Scientist: The target is the putative catalytic core domain of a MazG NTP pyrophosphohydrolase from Leeuwenhoekiella. The site is helical, taking in Lys29 and Phe30, the stretch from Ala39 to Asn58, and Lys70 to Gln81.

The target sequence is: MDDNLKKVTESHTKIVEDCLKERVRQNEKFGWNRYHHPAEWLMILGEEVGEVNEEGVNYTFSDNEAKQLKALKDMRTELVQVAAVAMAMIEDLDDHHLPIYKHIDKNDTN

The starting antibody Fv is: VH: QVQLVQSGAEVRKPGASVKVSCKASGDSFRNSGISWVRQAPGQGLEWMGGIHPLYGVTNYAQAFQGRVTITANESTSTAYMELSSLRSEDTAIYYCARGKNGQRKFHYWGAGTLVTVSS VL: DIQMTQSPSTLSASIGDRVTITCRASEGVIRRLAWYQQKPGKAPKLLIYKADYLESGAPSRFSGSGSGTDFTLTISSLQPDDFATYYCQQYEYYPYTFGGGTKLEIK

Structure prediction before any mutation:
Amino acid sequence: MDDNLKKVTESHTKIVEDCLKERVRQNEKFGWNRYHHPAEWLMILGEEVGEVNEEGVNYTFSDNEAKQLKALKDMRTELVQVAAVAMAMIEDLDDHHLPIYKHIDKNDTN
Amino acid sequence: QVQLVQSGAEVRKPGASVKVSCKASGDSFRNSGISWVRQAPGQGLEWMGGIHPLYGVTNYAQAFQGRVTITANESTSTAYMELSSLRSEDTAIYYCARGKNGQRKFHYWGAGTLVTVSS
Amino acid sequence: DIQMTQSPSTLSASIGDRVTITCRASEGVIRRLAWYQQKPGKAPKLLIYKADYLESGAPSRFSGSGSGTDFTLTISSLQPDDFATYYCQQYEYYPYTFGGGTKLEIK
């Protein structure tokens, strides 16, 4: 095991746990093994990034440390949602979209 | 300044269709979804559906599924809402609304288009 | 669809009063809850987003609170300009849904 990989793994344990909890919450509300057309996923991702950007504006233009702290905490929450959506998108690509093209992908492996 | 300019008032008979337009200016058309919200006389706000112009993705409220069609023309920065099989209870003001910078909440609203359905 | 229940449907209050309006979601919407003000003949205007952020330009006497399913809008000292109808809206899940509205009347 690369020592740098071990460092990243250790420093990200809490982050990954938060993202996985959000993945579970989303699946309980929307169903497991969701399928979306990639355009729909991109819309969902873009809207979540918009919520992160809003907290960036709230942080940048606040003149109060308590409001700045609140905006950063809310930004962290929104970033967990962005990551959870990206994970769901990768899962849907791997399970439902990429397999359709395996015949083309084999031609590239020579 | 972001502006949403809607088409003028319409009068229709029951069973007809109506198509309302919403032209956006002052911001990138493709950055945010455009929603349609109606309000019958003396009643509350009702979200009908929306489209995201960049992706072409539509969402409709269940009550309007099958009767509403929402489209967008990126080259003219205009969204359209068409409601078919009109009934008298479809008499309402129809607003278009949109968030800023990809956000979901409705920061910008059109002035509304009155659609009157009467026999 | 997520049902949004506002109460009261009508509220009468005097200038200077503290006013509280409530909104309940049929499912958790975390904090993706907005409040709009609408005056007769006008389009709605955004006041509060993410349950408790005041929109730029909205008067500081407006505040919001709540998370999950239970939310409140508070006006700390009612002014004549606050006579309007108020709507909550969840924006966590499609379809987006509005509460039924609260008409605030001045006694």

Colleague: Numbering is sequential along each chain. Binder residues are marked heavy or light, and the rest are the target's. All structures and binding effects are predicted from modelled interfaces, not measured. Each design is compared with the incumbent, the best so far.

Scientist: Heavy Tyr55 in CDR-H2 rests against Ala39, Leu42 and Met43. Light Arg32 in CDR-L1 forms salt bridges with Glu48 and Glu78 and hydrogen-bonds to Gln81. Briefly: arginine in place of heavy Tyr55, lysine in place of light Arg32, and binding?

Colleague: Predicted to impair it greatly. No reliable pose emerges. Charge probably suits that hydrophobic patch poorly, and lysine offers fewer hydrogen bonds than arginine, but either edit could be responsible.

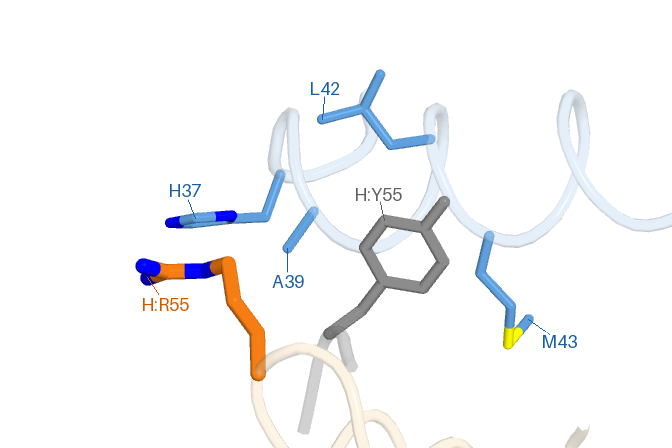
Arginine in place of heavy Tyr55, overlaid on the earlier pose near Ala39, Leu42 and Met43, with the old side chain gray, the new orange and target residues blue. Each close-up shows one of several predicted models, with close polar atoms joined by dashes; the text counts only contacts that most of the models share.

Scientist: Heavy Val57 sits against Ala39, Glu40 and Met43, and light Tyr93 in CDR-L3 against Lys29 and Phe30. Give me a call on asparagine in place of heavy Val57 with leucine in place of light Tyr93: keep, cut, or indifferent?

Colleague: Cut; predicted binding worsens. The asparagine only grazes Glu40, the leucine holds just Phe30, and light Tyr94 leaves Met43. Reduced nonpolar contact may be the cost.

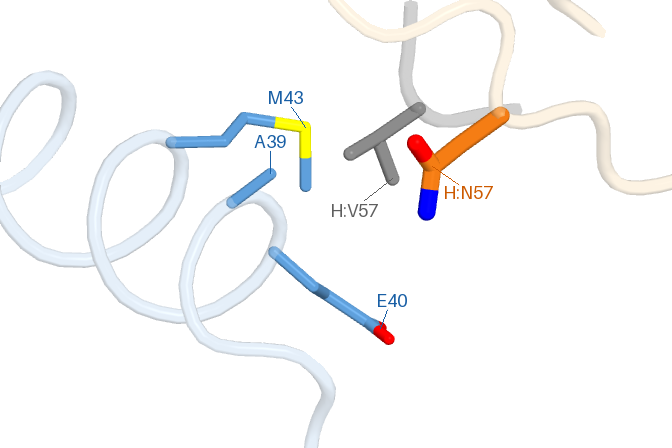
Asparagine in place of heavy Val57, with Ala39, Glu40 and Met43.

Scientist: Heavy Gly102 in CDR-H3 brushes Gly46 and Glu47. Light Tyr49, in the framework, lies against Glu54 and hydrogen-bonds to Asn58. Is serine in place of both a gain or a loss?

Colleague: Seemingly a loss, as modelled. Heavy Ser102 hydrogen-bonds to Glu47, but light Ser49 makes no lasting contact and heavy Gln103 leaves Glu54. Uncovering Glu54 may outweigh the new bond.

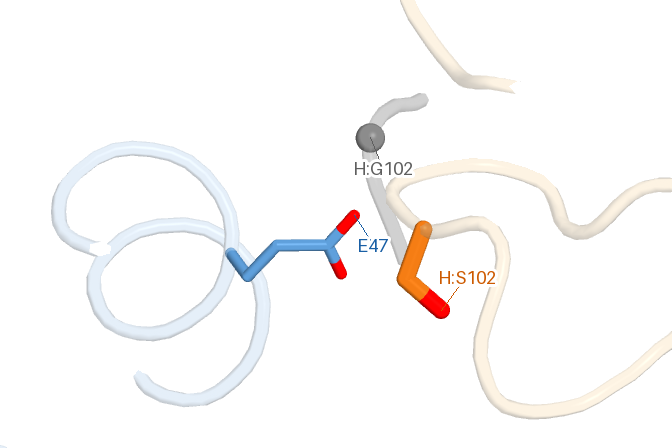
Serine in place of heavy Gly102 beside Glu47, with the old binder overlaid on the new pose.

Scientist: Light Tyr53 in CDR-L2 lies across Glu55, Asn58, Lys70 and Asp74, hydrogen-bonding to both acids. Light Tyr96 skims Glu47. Is binding better with valine in place of light Tyr53 and histidine in place of light Tyr96?

Colleague: No, it is predicted to be worse. The valine just reaches Asn58 and Lys70, and the histidine finds no stable partner. Losing light Tyr53's ring and hydroxyl is the likelier cause.

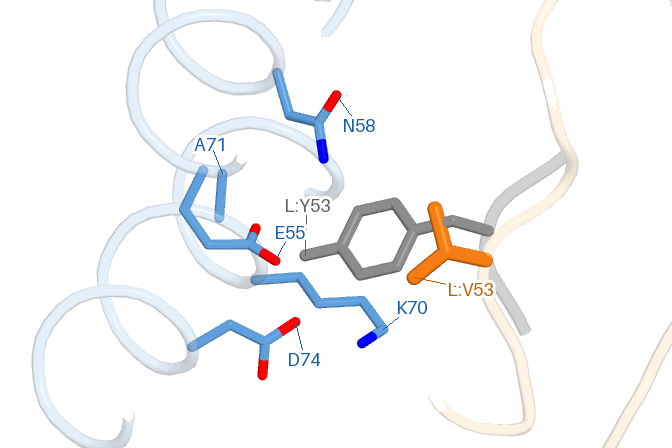
Valine in place of light Tyr53, with Glu55, Asn58, Lys70 and Asp74.

Scientist: Heavy Tyr55 still covers Ala39, Leu42 and Met43, and light Tyr49 meets Glu54 and Asn58. Is isoleucine in place of heavy Tyr55, with glutamate in place of light Tyr49, likely to be harmful?

Colleague: Yes, the prediction is far worse, with no dependable pose. Isoleucine may not replace a broad ring, and glutamate could repel Glu54.

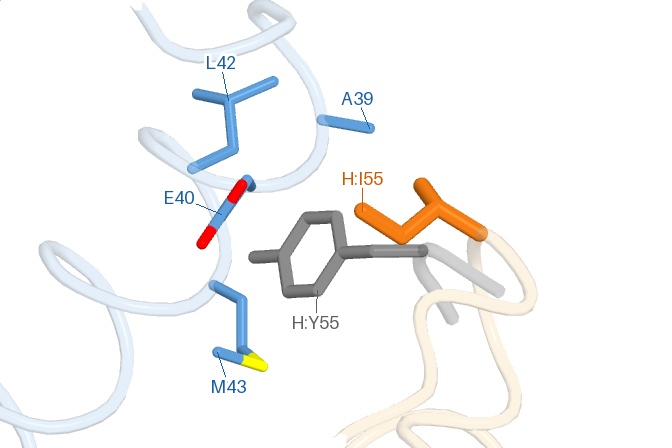
Isoleucine in place of heavy Tyr55, overlaid on the earlier pose near Ala39, Leu42 and Met43.

Scientist: Heavy His52 touches Met43. Light Lys50 pairs with Glu51, Glu54, Glu55 and Glu78, and also contacts Glu51's backbone. Is it true that serine in place of heavy His52, with histidine in place of light Lys50, binds more poorly?

Colleague: No, predicted binding is comparable. The serine still touches Met43, while the histidine gives up the salt bridges. New contacts may compensate: heavy Asn101 meets Gly50, and heavy Gln103's backbone bonds to Glu47. The incumbent stays.

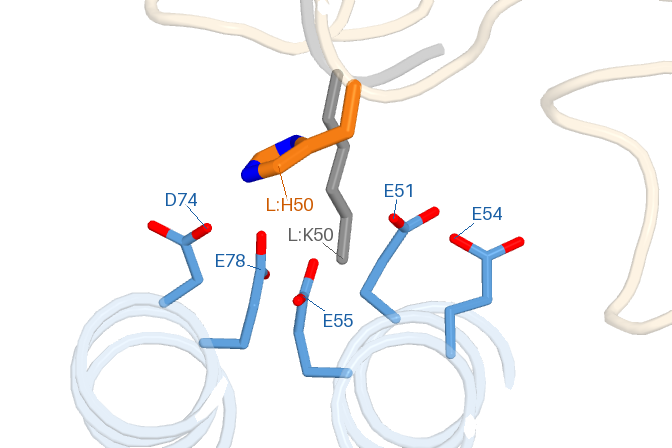
Histidine in place of light Lys50, with Glu51, Glu54, Glu55, Asp74 and Glu78.

Scientist: Heavy Gln103 leans on Gly50 and Glu54. Briefly: glycine in place of heavy Gln103, and binding?

Colleague: Predicted to improve it, making this the incumbent. The glycine's backbone hydrogen-bonds to Glu47 and heavy Asn101 settles against Gly50, although light Lys50 loosens from Glu51 and light Tyr94 from Met43. Glycine's flexibility may help the loop fit the helix.

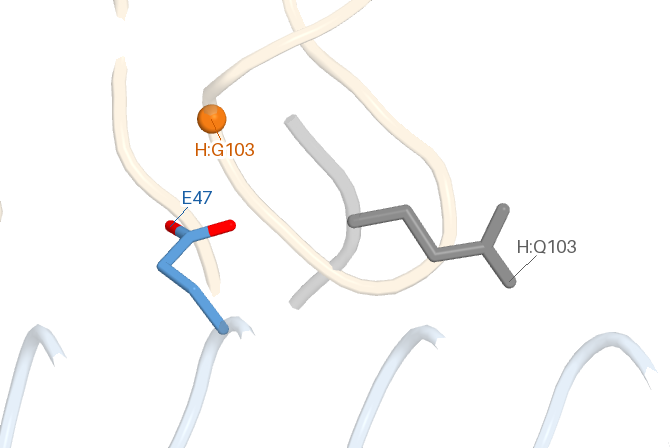
Glycine in place of heavy Gln103 beside Glu47, with the old binder overlaid on the new pose.

Scientist: Heavy Gly102 now brushes only Glu47, and light Tyr93 rests only on Phe30. What about asparagine in place of heavy Gly102 with isoleucine in place of light Tyr93: keep, cut, or indifferent?

Colleague: Keep both; predicted binding improves. The asparagine lies against Glu47 and hydrogen-bonds to its backbone and to Glu51. The isoleucine spans Lys29 and Phe30. Heavy Asn101 also reaches Glu54, and light Ile30 reaches Arg25. Either edit could supply the gain.

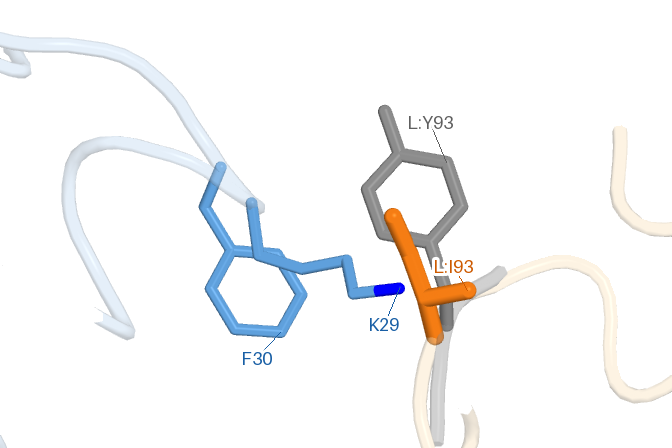
Isoleucine in place of light Tyr93, with Lys29 and Phe30.

Scientist: Heavy Asn101 sits on Gly50 and Glu54, while light Tyr96 has no lasting contact. Is histidine in place of heavy Asn101, with leucine in place of light Tyr96, a gain or a loss?

Colleague: A predicted gain, so both carry forward. The histidine keeps the same partners and the leucine has none. Light Tyr94 engages Glu47, while heavy Arg104 loses Glu48. A ring may cover the helix better, but the contacts don't clearly explain this.

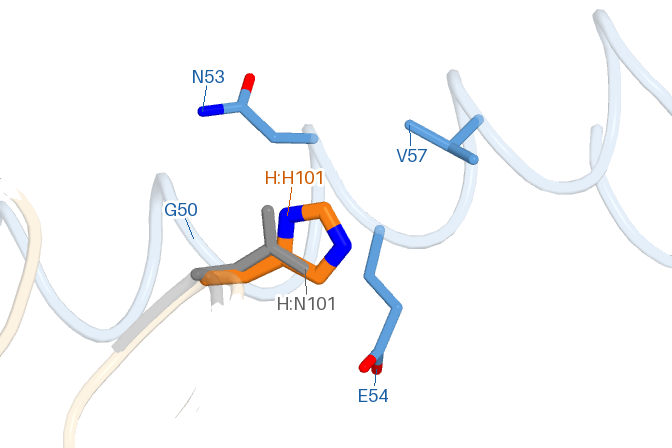
Histidine in place of heavy Asn101, with Gly50 and Glu54.

Scientist: Light Lys50 pairs with Glu51, Glu54, Glu55 and Glu78, and light Tyr94 touches and hydrogen-bonds to Glu47. Is binding better with glutamate in place of light Lys50 and lysine in place of light Tyr94?

Colleague: No, worse in the prediction. The lysine forms a salt bridge with Glu47, but the glutamate sits among acids. Since histidine at light 50 is tolerated in another pairing, repulsion probably matters more than the missing bridges.

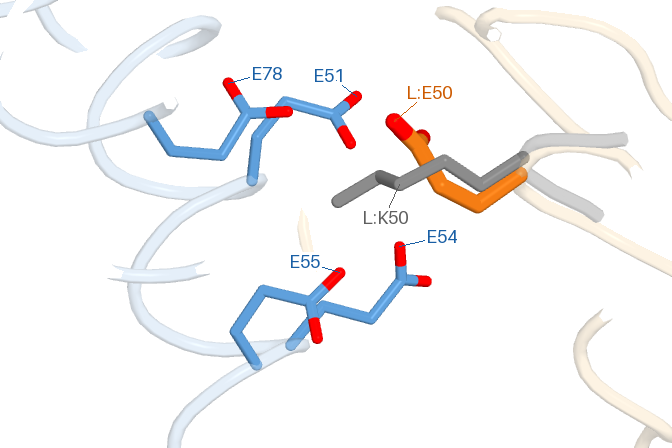
Glutamate in place of light Lys50, with Glu51, Glu54, Glu55 and Glu78.

Scientist: Heavy Asn102 bonds to Glu47's backbone and to Glu51. Is histidine in place of heavy Asn102 likely to be harmful?

Colleague: No, it is predicted to be neutral, so asparagine stays. The histidine keeps the Glu51 bond and lies along Glu47, Gly50 and Glu51, perhaps offsetting the lost backbone bond.

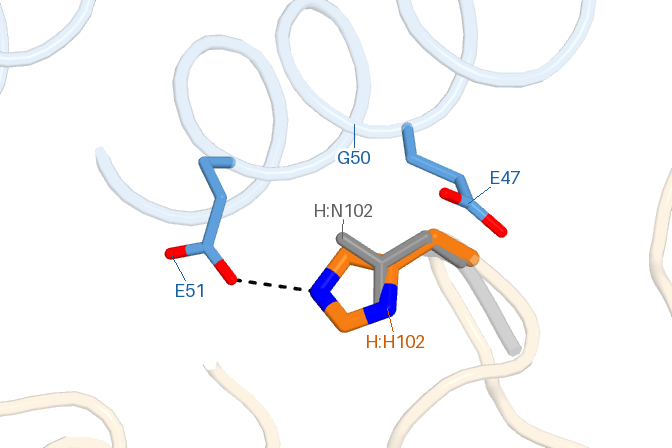
Histidine in place of heavy Asn102, with Glu47, Gly50 and Glu51.

Scientist: Heavy Ser28 in CDR-H1 has no consistent target contact. Does asparagine in place of heavy Ser28 bind more poorly than the incumbent?

Colleague: No, computed binding is comparable, and serine stays. The asparagine makes no lasting contact either, presumably being too far away.

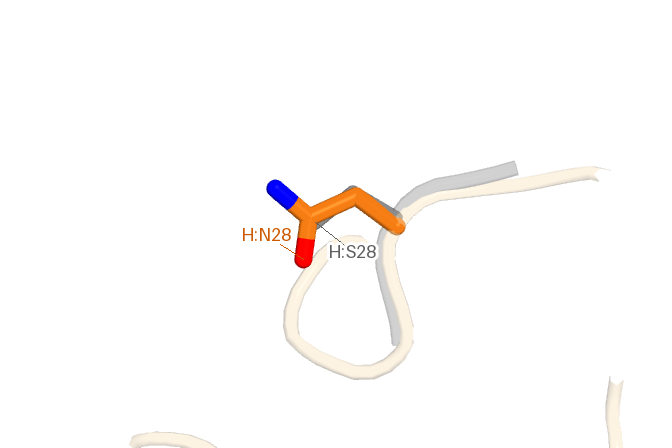
Asparagine in place of heavy Ser28, with no target residue near enough to draw.

Scientist: Light Arg31 pairs with Asp74, close to the like-charged Lys70. Light Tyr49 meets Glu54 and Asn58. Briefly: lysine in place of light Arg31, arginine in place of light Tyr49, and binding?

Colleague: Predicted to impair it. The arginine keeps both partners and adds a salt bridge with Glu54, but light Lys50 loses Glu54 and light Tyr53 loses Glu55. The new lysine misses Asp74 while remaining near Lys70. These losses seem to outweigh the added bridge.

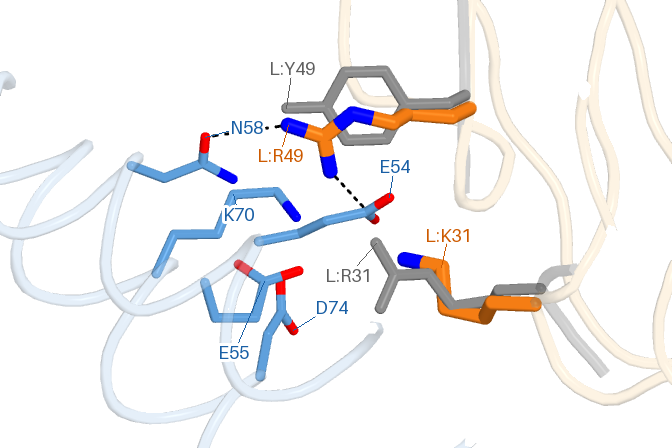
Arginine in place of light Tyr49 and lysine in place of light Arg31, with Glu54, Asn58, Lys70 and Asp74.

Scientist: Heavy Tyr55 now covers Leu42 and Met43, and heavy Lys105 pairs with Glu51 and Glu54. What is your call on serine in place of heavy Tyr55 with histidine in place of heavy Lys105?

Colleague: Cut; predicted binding worsens sharply. The serine only grazes Met43, and the histidine manages just a hydrogen bond to Glu54. Every design replacing heavy Tyr55 falls steeply, suggesting its ring matters, though each carries another edit.

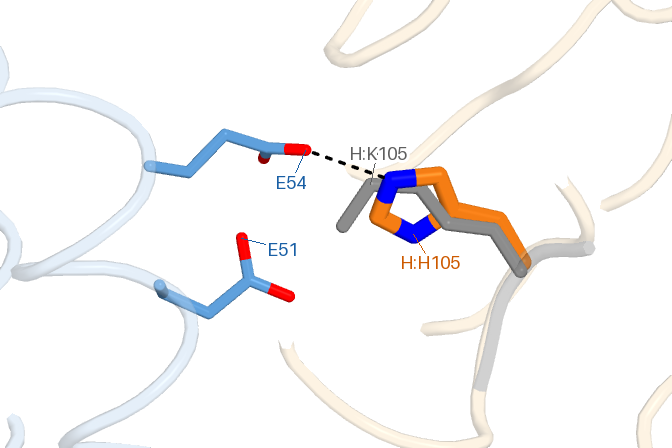
Histidine in place of heavy Lys105, with Glu51 and Glu54.

Scientist: Light Arg32 holds Glu48, Glu78 and Gln81. Is histidine in place of light Arg32 a gain or a loss?

Colleague: A predicted loss. The histidine only hydrogen-bonds to Glu78, although heavy Arg104 regains Glu48. Being shorter and mostly uncharged, it probably cannot tie those partners together.

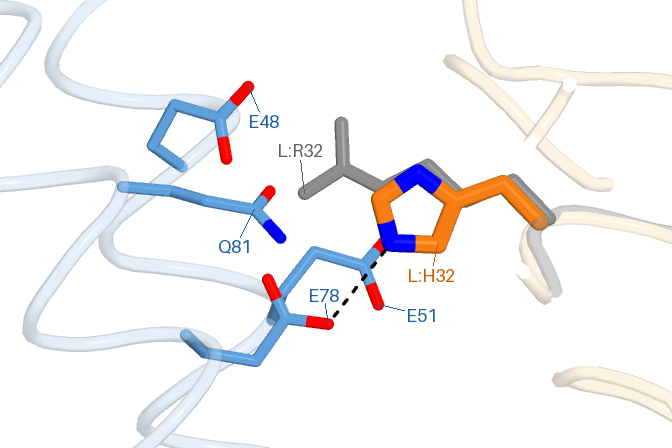
Histidine in place of light Arg32, with Glu48, Glu78 and Gln81.

Scientist: Heavy Asn102 bonds to Glu47 and Glu51, and light Gly28's backbone bonds to Lys29. Is binding better with phenylalanine in place of heavy Asn102 and arginine in place of light Gly28?

Colleague: No, it is modelled as worse. The arginine preserves its backbone bond. The phenylalanine lies against Gly46 and Glu47 but cannot hydrogen-bond to Glu51 as asparagine and histidine do, which may be the cost.

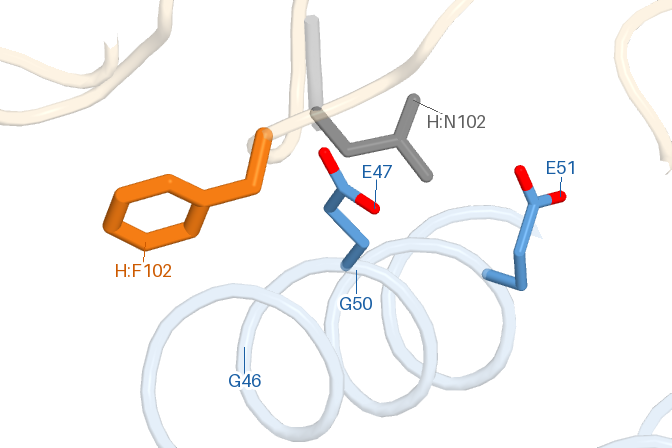
Phenylalanine in place of heavy Asn102, with Gly46, Glu47 and Glu51.

Scientist: Is glutamine in place of light Arg32, the partner of Glu48, Glu78 and Gln81, likely to be harmful?

Colleague: Yes, harm is predicted. The glutamine only skims Glu51 and Glu78, and light Ile30 slips off Arg25. Polarity alone seems insufficient here.

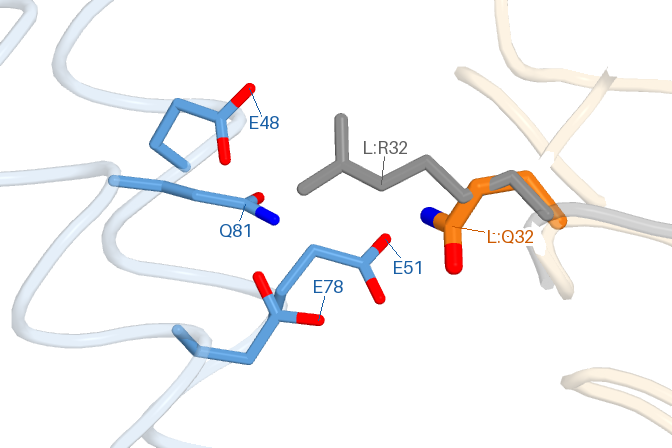
Glutamine in place of light Arg32, with Glu48, Glu51, Glu78 and Gln81.

Scientist: Light Gly28 still bonds to Lys29, and light Arg32 to Glu48, Glu78 and Gln81. Does aspartate in place of light Gly28, with leucine in place of light Arg32, bind more poorly?

Colleague: Yes, according to the prediction. The aspartate keeps the backbone bond, but the leucine merely brushes Glu51. Given the single edits at light 32, losing arginine is the likelier cause.

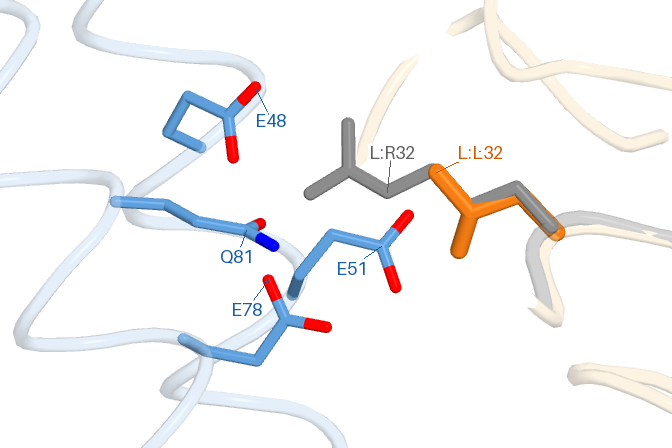
Leucine in place of light Arg32, with Glu48, Glu51, Glu78 and Gln81.

Scientist: Which design is best overall?

Colleague: The one carrying heavy His101, Asn102 and Gly103 with light Ile93 and Leu96. It is predicted to bind far better than the start, with moderate confidence in its interface.

Its sequence is: VH: QVQLVQSGAEVRKPGASVKVSCKASGDSFRNSGISWVRQAPGQGLEWMGGIHPLYGVTNYAQAFQGRVTITANESTSTAYMELSSLRSEDTAIYYCARGKHNGRKFHYWGAGTLVTVSS VL: DIQMTQSPSTLSASIGDRVTITCRASEGVIRRLAWYQQKPGKAPKLLIYKADYLESGAPSRFSGSGSGTDFTLTISSLQPDDFATYYCQQYEIYPLTFGGGTKLEIK

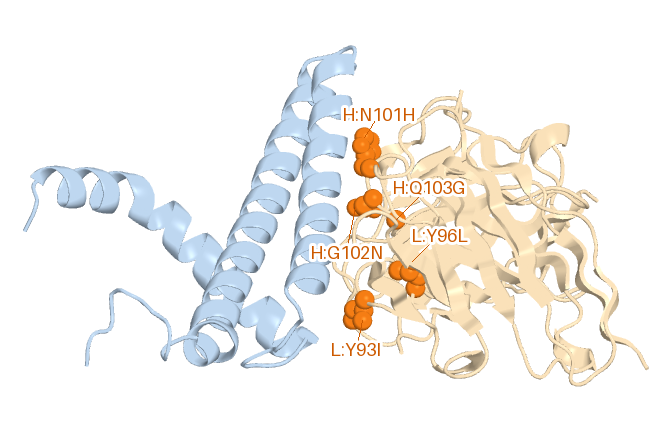
The whole final complex, with the target pale blue, the binder pale orange and side chains that differ from the start as orange spheres.

Scientist: What does this target want from a binder?

Colleague: The predictions favor positive charge against its acids, most clearly arginine at light 32, and probably light Arg31 and heavy Lys105 too. They favor glycine at heavy 103, beside a hydrogen-bonding asparagine or histidine at heavy 102.

Evidence from paired edits is less certain. It points to heavy Tyr55 and Val57 covering the Met43 patch, light Tyr49 and Tyr53 supplying rings and hydroxyls around Asn58, heavy His101 over Gly50, and light Ile93 against Phe30. The predictions argue against shrinking those contact tyrosines, putting acids at light 49 or 50, or trading established contacts for a new salt bridge.